# Reshaping a minibinder's interface with an archaeal acetolactate synthase

The target was an archaeal acetolactate synthase, an enzyme of branched-chain amino acid synthesis. Its sequence here may represent a single domain. The binding site comprised an exposed strand edge, a neighboring loop and a helix.

Target sequence: MEVISMVVNDEFGVMQRIMGEFTRRKINVDTIVVGKCEMPGKSRVVLTVSDRKQAEWAVDSLQRLHDIIQVELVDESRQEAYALVGNTFGKARLIGSMEEVEKMLQATNPDRFIRAVSAI

Starting minibinder: MPIIESEKDAEFLQEKLKEYYEEALESEEGEIGRFYVNIDGEKYLVRMILDSDGELIANIKKVEQ

Backbone model:
Amino acid sequence: MEVISMVVNDEFGVMQRIMGEFTRRKINVDTIVVGKCEMPGKSRVVLTVSDRKQAEWAVDSLQRLHDIIQVELVDESRQEAYALVGNTFGKARLIGSMEEVEKMLQATNPDRFIRAVSAI
Amino acid sequence: MPIIESEKDAEFLQEKLKEYYEEALESEEGEIGRFYVNIDGEKYLVRMILDSDGELIANIKKVEQ
Repeated sequence: MEVISMVVNDEFGVMQRIMGEFTRRKINVDTIVVGKCEMPGKSRVVLTVSDRKQAEWAVDSLQRLHDIIQVELVDESRQEAYALVGNTFGKARLIGSMEEVEKMLQATNPDRFIRAVSAI
Repeated sequence: MPIIESEKDAEFLQEKLKEYYEEALESEEGEIGRFYVNIDGEKYLVRMILDSDGELIANIKKVEQ
């Protein structure tokens, strides 16, 4: 599982153009997180792809878009996985590496959950 | 805070999370407990933390290979 991080212009159509690069190449995106970042008027987008070569291909493609300020593959030491899990007795947040969170999700088997991967 | 070490069991983990959710309702923020669990032959340390917003966090760390 590879993690791509980018800083992008926060304008109409930018996310559609970004996701279009993955769609045209038939690259499946497993998780995606989008939010405000330290640069005014910009957003940070962090997404995961299972194949290293596809991730490298996507990064090369994204680097050529005018809307992309920065794009990189993110080393494991900069990554963090988390999940929000819920069941009848309450909610909890799981935090750890991708492997650690996945193992806990499998072992606890919550009624509902969302898993995400971020990076800084 | 007590530290509990046990072998992996999905039922054990589900019961621990339920217990700590209930404990969190009457706890102050900070680490409210920790325990070891084995999953698929790997040992994990789980730290149960109540944040300043009252959210329950399970911080998970693989202990050794």

All structures and outcomes were computed rather than measured, with each effect based on how a structure prediction model rated the interface.

Initially, the binder's third strand paired with the backbone of target R93 and I95. Its first helix reached from target M104, A107 and T108 to the loop residue F89, while its other strands leaned against the target helix. Below, positions up to 65 belong to the binder, and higher numbers to the target. Each design was made from the running best and compared with it.

## Along the target helix and loop

The first design, I39E/K61F, was a poorer predicted binder than the start and was dropped. Binder I39, in the first strand, had rested against target K103 and A107, whereas K61, in the third, only grazed E100. The variant could not be placed reliably, but a carboxylate plausibly suited the small, nonpolar A107 poorly.

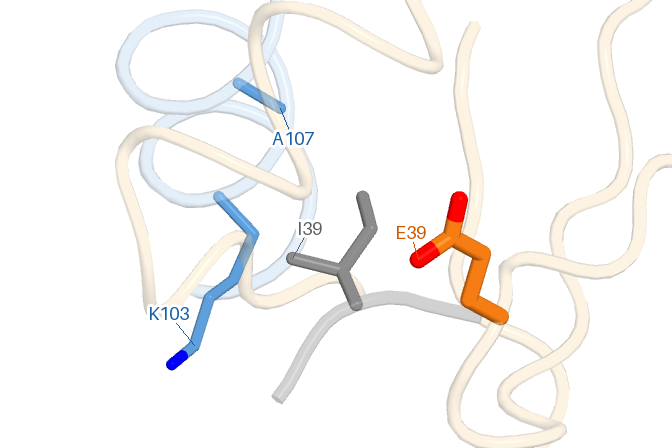
I39E is overlaid on the earlier pose near target K103 and A107, with the old side chain gray, the new one orange and target residues blue. Each close-up shows one of several predicted models, with close polar atoms joined by dashes; the text goes by what most predictions agree on, which may be fewer bonds.

L13V/Y21M, in the first helix, came out ahead in the prediction and became the running best. V13 kept target M104 and T108 and added A107, whose backbone also gained a hydrogen bond from binder Q14. M21 retained tyrosine's contacts with F89 and G90 and reached N87 and K91. Flexible methionine may follow this loop better than a rigid ring, though either mutation could explain the gain.

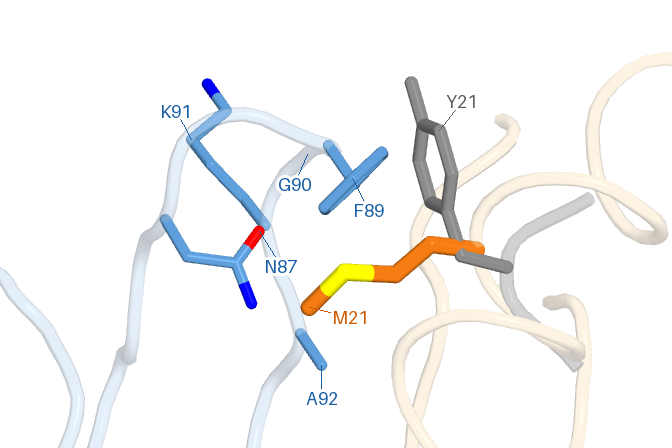
Y21M is shown with target N87, F89, G90 and K91.

E22V/I39A was disfavored by the calculation and set aside. Helix position 22 skimmed target F89 with either side chain, but A39 lost isoleucine's hold on K103 and A107. Alanine was probably too short to span the gap.

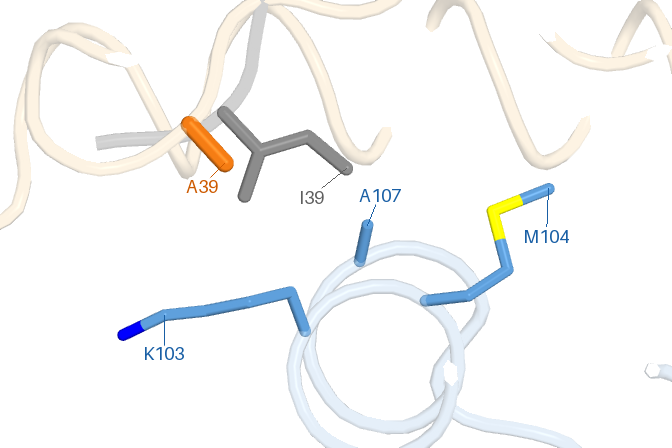
I39A appears beside target K103, M104 and A107.

Y44W/K62A was a far poorer predicted binder and was discarded. Binder Y44, in the second strand, had lain against target E100 and K103. K62, in the third, had formed a salt bridge with E99 and met E100 through packing and a backbone hydrogen bond. No dependable arrangement emerged, leaving both tryptophan's bulk and the lost lysine as possible causes.

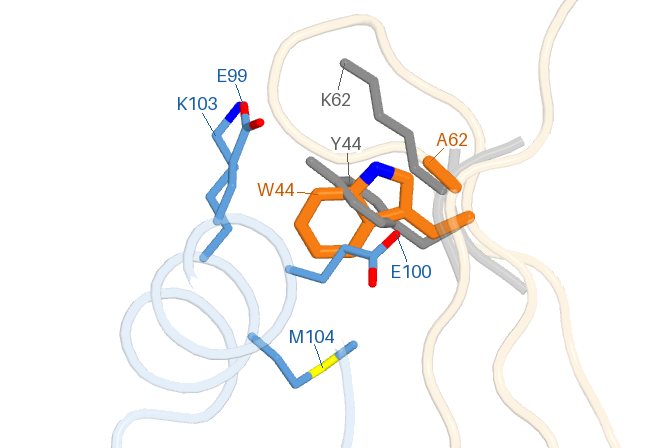
Y44W/K62A is shown with target E99, E100, K103 and M104.

A10M/K62G left the prediction essentially unchanged and was not kept. Helix position 10 still touched target A107. G62 lost the E99 salt bridge and the packing against E100 but preserved the backbone hydrogen bond. The lysine therefore looked dispensable, casting suspicion on Y44W in the previous design.

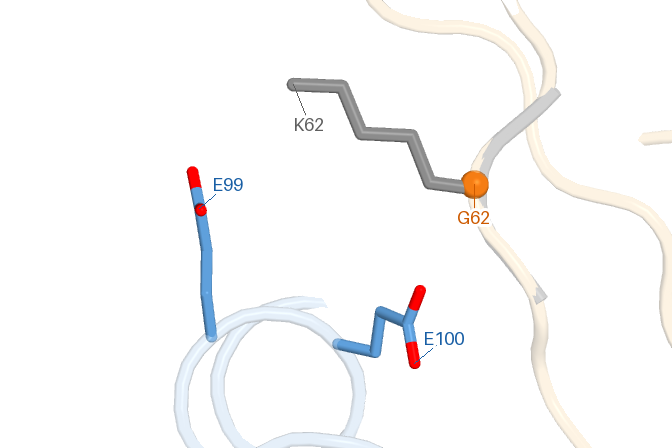
K62G appears near target E99 and E100.

## Between the target helix and strand edge

L17R/L56R was predicted to destabilize the complex severely and was rejected. Binder L17, in the helix, had touched target T108, while L56, in the third strand, met A92 and paired with the R93 backbone. The variant had no trustworthy placement. Burying charge is costly, and arginine may have paid that cost at either position.

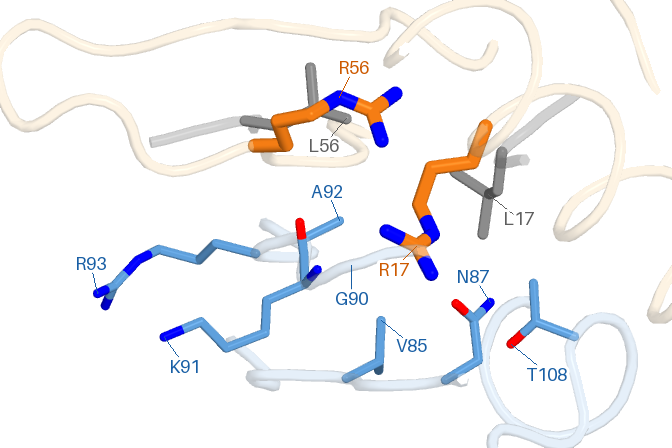
L17R/L56R is overlaid on the earlier pose near target A92, R93 and T108.

K18F/I39V came out far behind in the prediction and was dropped. Helix residue K18 had contacted target F89, and I39 had covered K103 and A107, but the new contacts were uncertain. Valine may have lacked reach, or phenylalanine may have crowded the loop.

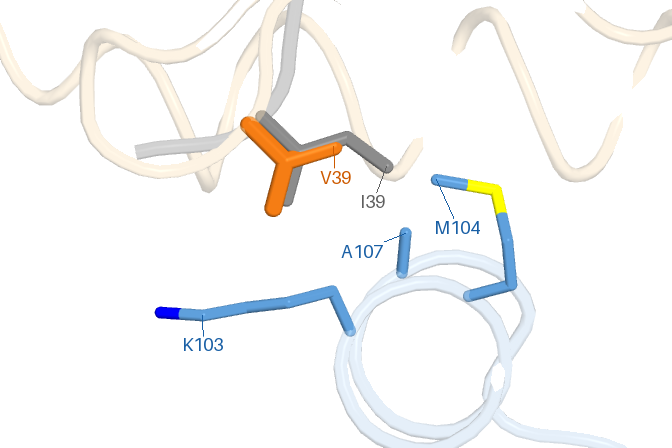
I39V is shown beside target K103, M104 and A107.

The calculation disfavored V13M/A58L, so the running best stood. M13 kept target A107 but lost M104 and T108, and binder A10 lost A107. On the third strand, L58 preserved alanine's backbone bonds to R93 and I95 and its contact with L94. The losses suggest that added bulk at either position displaced the binder's helix.

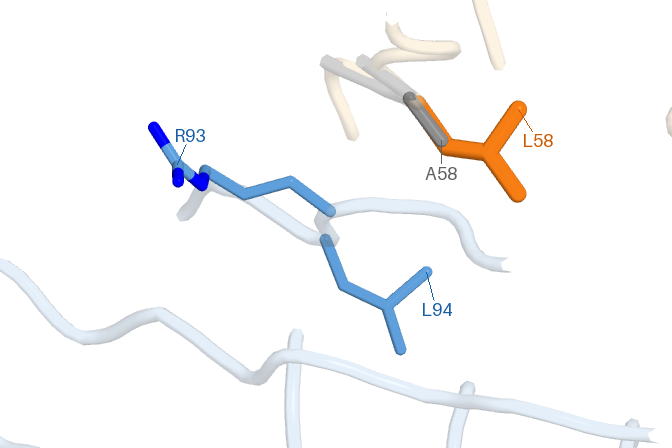
A58L appears with target R93 and L94.

L17Q/M21Y was a much poorer predicted binder and was discarded. L17 had met target T108, and M21 had lined N87, F89, G90 and K91; the variant's position was unresolved. Because the starting design had accommodated Y21, suspicion fell on glutamine. Together with L17R, this suggested a need for a nonpolar residue at 17, although neither mutation was tested alone.

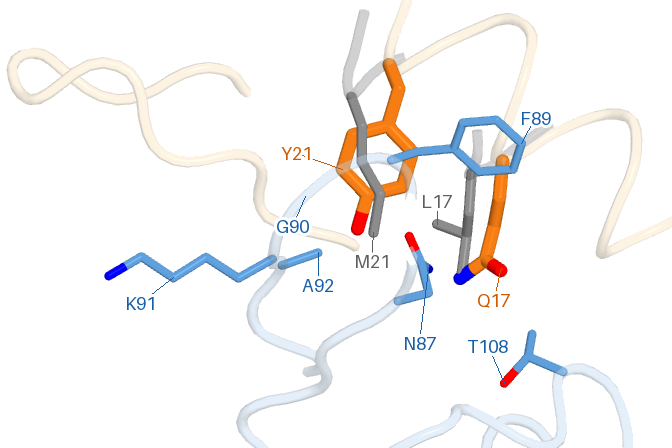
L17Q/M21Y is shown with target N87, F89, G90, K91 and T108.

## The F89 loop and the paired strands

K18E/N59Y was favored by the calculation and became the running best. E18 maintained contact with target F89, and binder E22 now settled against that ring too. On the third strand, Y59 lay against I95, which asparagine had only brushed. The broad aromatic surface may have helped offset the loss of V13's contact with T108 and Q14's hydrogen bond to A107.

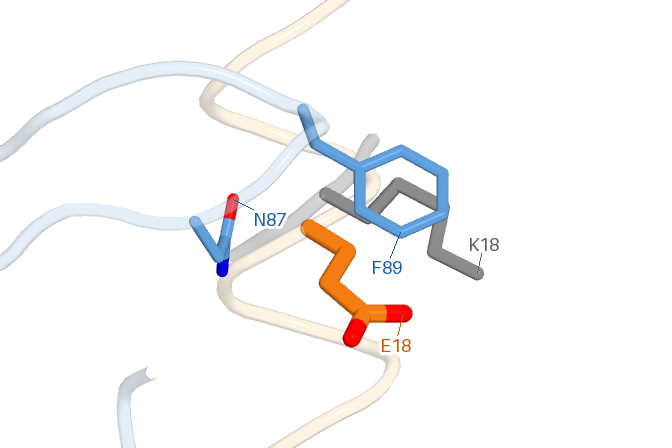
K18E appears beside target N87 and F89.

E42K/I60V came out level in the prediction and was not retained. In the second strand, K42 replaced a like-charge approach to target E99 with a salt bridge, and binder Y44 gained a hydrogen bond to E99. V60 kept the I95 backbone bond and contacts with E100 and M104 but lost L94. The new polar contacts may have added little because water competes for such groups.

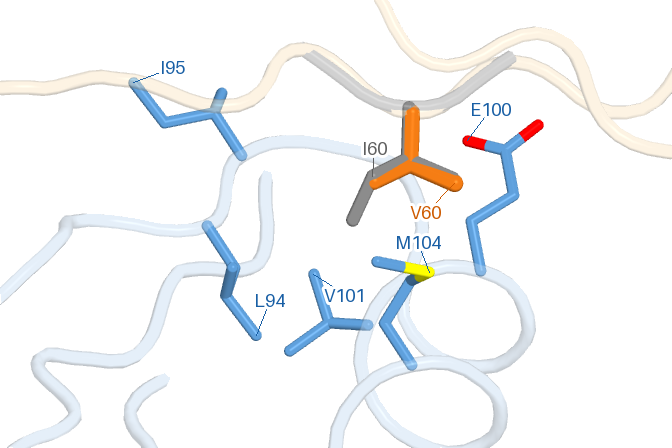
I60V is shown among target L94, I95, E100 and M104.

A58V/I60Y was strongly disfavored by the calculation and was dropped. Binder A58 had paired with the backbone of target R93 and I95, while I60 bonded to I95 and nestled among L94, E100 and M104. No reliable complex was obtained, but larger side chains could have pried the paired strands apart.

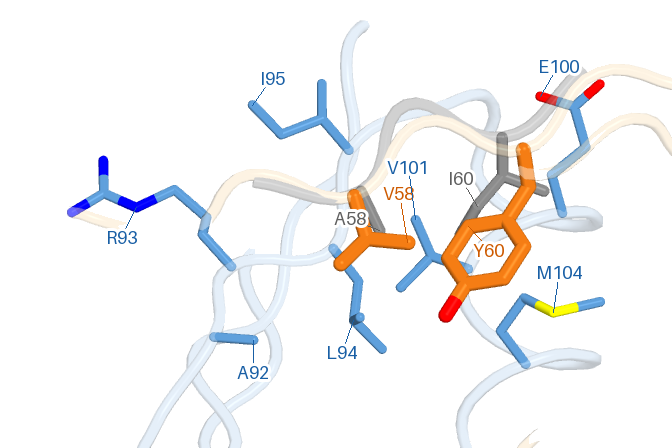
A58V/I60Y appears with target R93, L94, I95, E100 and M104.

F12R/E22L, in the helix, was a better predicted binder and was carried forward. Position 12 made no lasting target contact before or after, and position 22 touched F89 in both, so the contacts did not explain the gain. Leucine may be a better partner for the aromatic ring, and arginine may suit a position away from the interface.

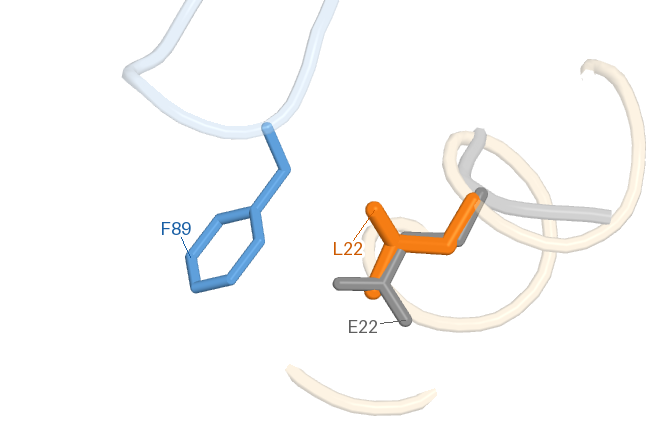
E22L is shown next to target F89.

L25K/I57N was predicted to stabilize the complex and became the running best. Helix residue L25 had made no persistent target contact, whereas K25 donated a hydrogen bond to the F89 backbone. In the third strand, N57 stayed against I95 as isoleucine had. Lysine's long reach and polar tip offered a plausible explanation, though its effect was not isolated.

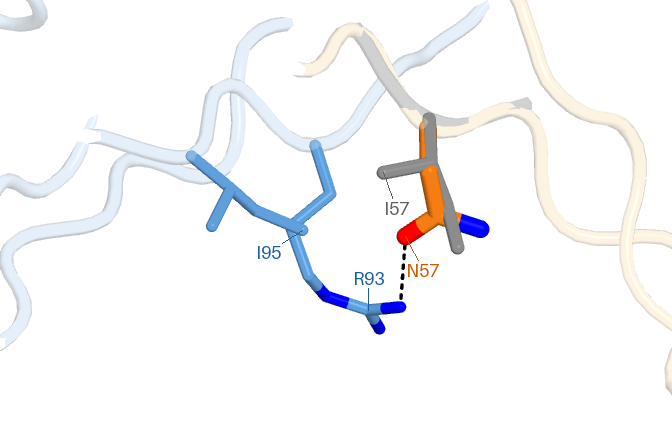
I57N appears beside target R93 and I95.

M21V/A58Y fell far behind in the prediction and was rejected. V21 gave up methionine's spread across the loop and scarcely reached target F89. Y58 kept the strand pairing and L94 contact and added A92. Binder D51, E55 and N57 gained contacts with R93, but V13 lost M104 and A107, and Q14 lost T108. The binder seemingly tipped toward the strand edge at the expense of its helix contacts.

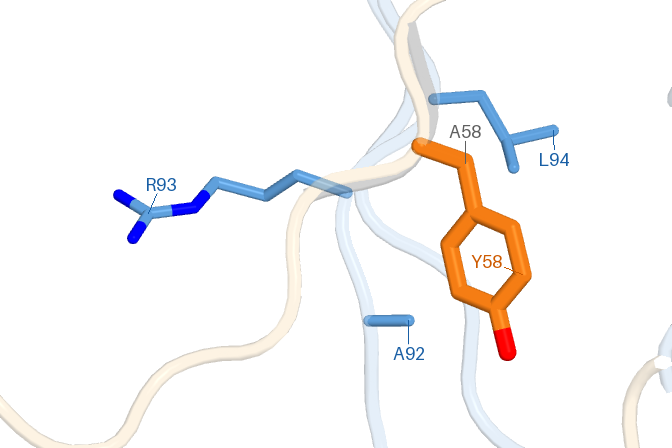
A58Y is shown with target A92, R93 and L94.

S6A/I60V made no appreciable difference to the prediction and was not kept. Helix position 6 went from no stable contact to a glancing one with target A107. V60 again lost L94 while retaining I95, E100 and M104, suggesting that a slightly smaller branched residue sufficed.

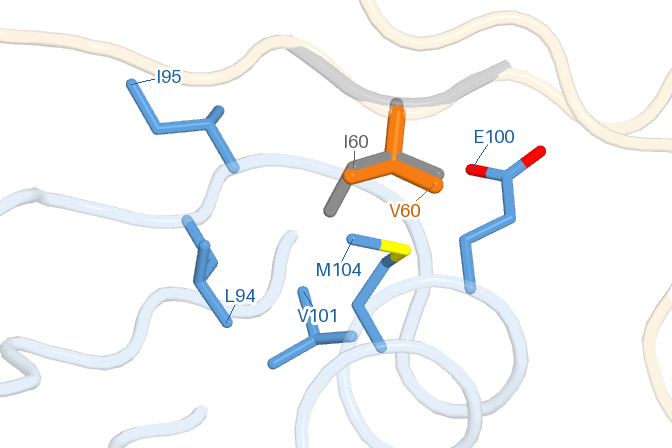
I60V appears near target L94, I95, E100 and M104.

E7D/I60V was also neutral in the calculation, leaving the running best in place. Neither acidic residue at helix position 7 engaged the target consistently, and V60 behaved as before. Its neutrality alongside different mutations suggested that valine was tolerated but offered no advantage.

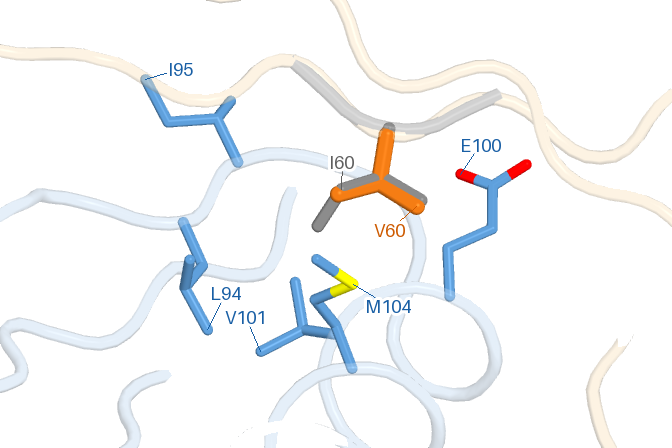
I60V is shown with target L94, I95, E100, V101 and M104.

## The whole interface

The overall best design carried F12R/L13V/K18E/Y21M/E22L/L25K/I57N/N59Y. It was a far better predicted binder than the start, with a confidently modelled interface.

Final minibinder: MPIIESEKDAERVQEKLEEYMLEAKESEEGEIGRFYVNIDGEKYLVRMILDSDGELNAYIKKVEQ

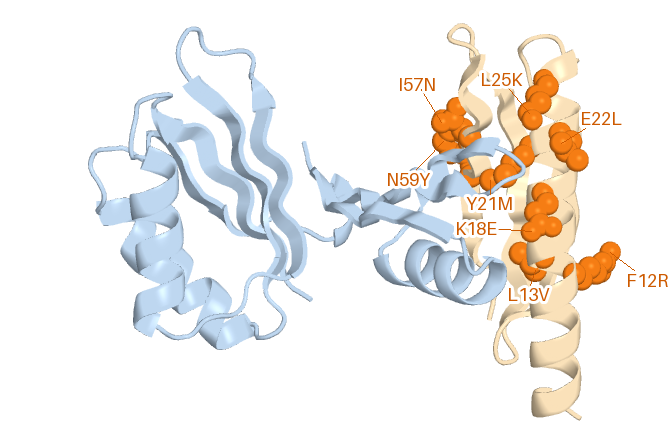
The final complex shows the target in pale blue, the binder in pale orange and side chains that differ from the start as orange spheres.

The predictions favored a binder that held the target's strand edge, loop and helix together. Binder positions 56, 58 and 60 supplied backbone pairing to R93 and I95, with leucine at 56, small alanine at 58 and isoleucine or valine at 60. N57 and aromatic Y59 lay against I95. Around target F89, the favored combination was E18, flexible M21, nonpolar L22 and the hydrogen bond donor K25. Against the target helix, it was compact V13, hydrophobic L17, I39 and V46, and aromatic Y44, with D40 complementing target K103.

The calculations disfavored designs that enlarged 58, put a ring at 60 or tryptophan at 44, made 17 or 56 polar, shortened 21, or shortened or charged 39. Because mutations came in pairs, these individual preferences remain inferences. Salt bridges to target E99 appeared to matter little beside well-fitted nonpolar side chains around an intact strand pairing.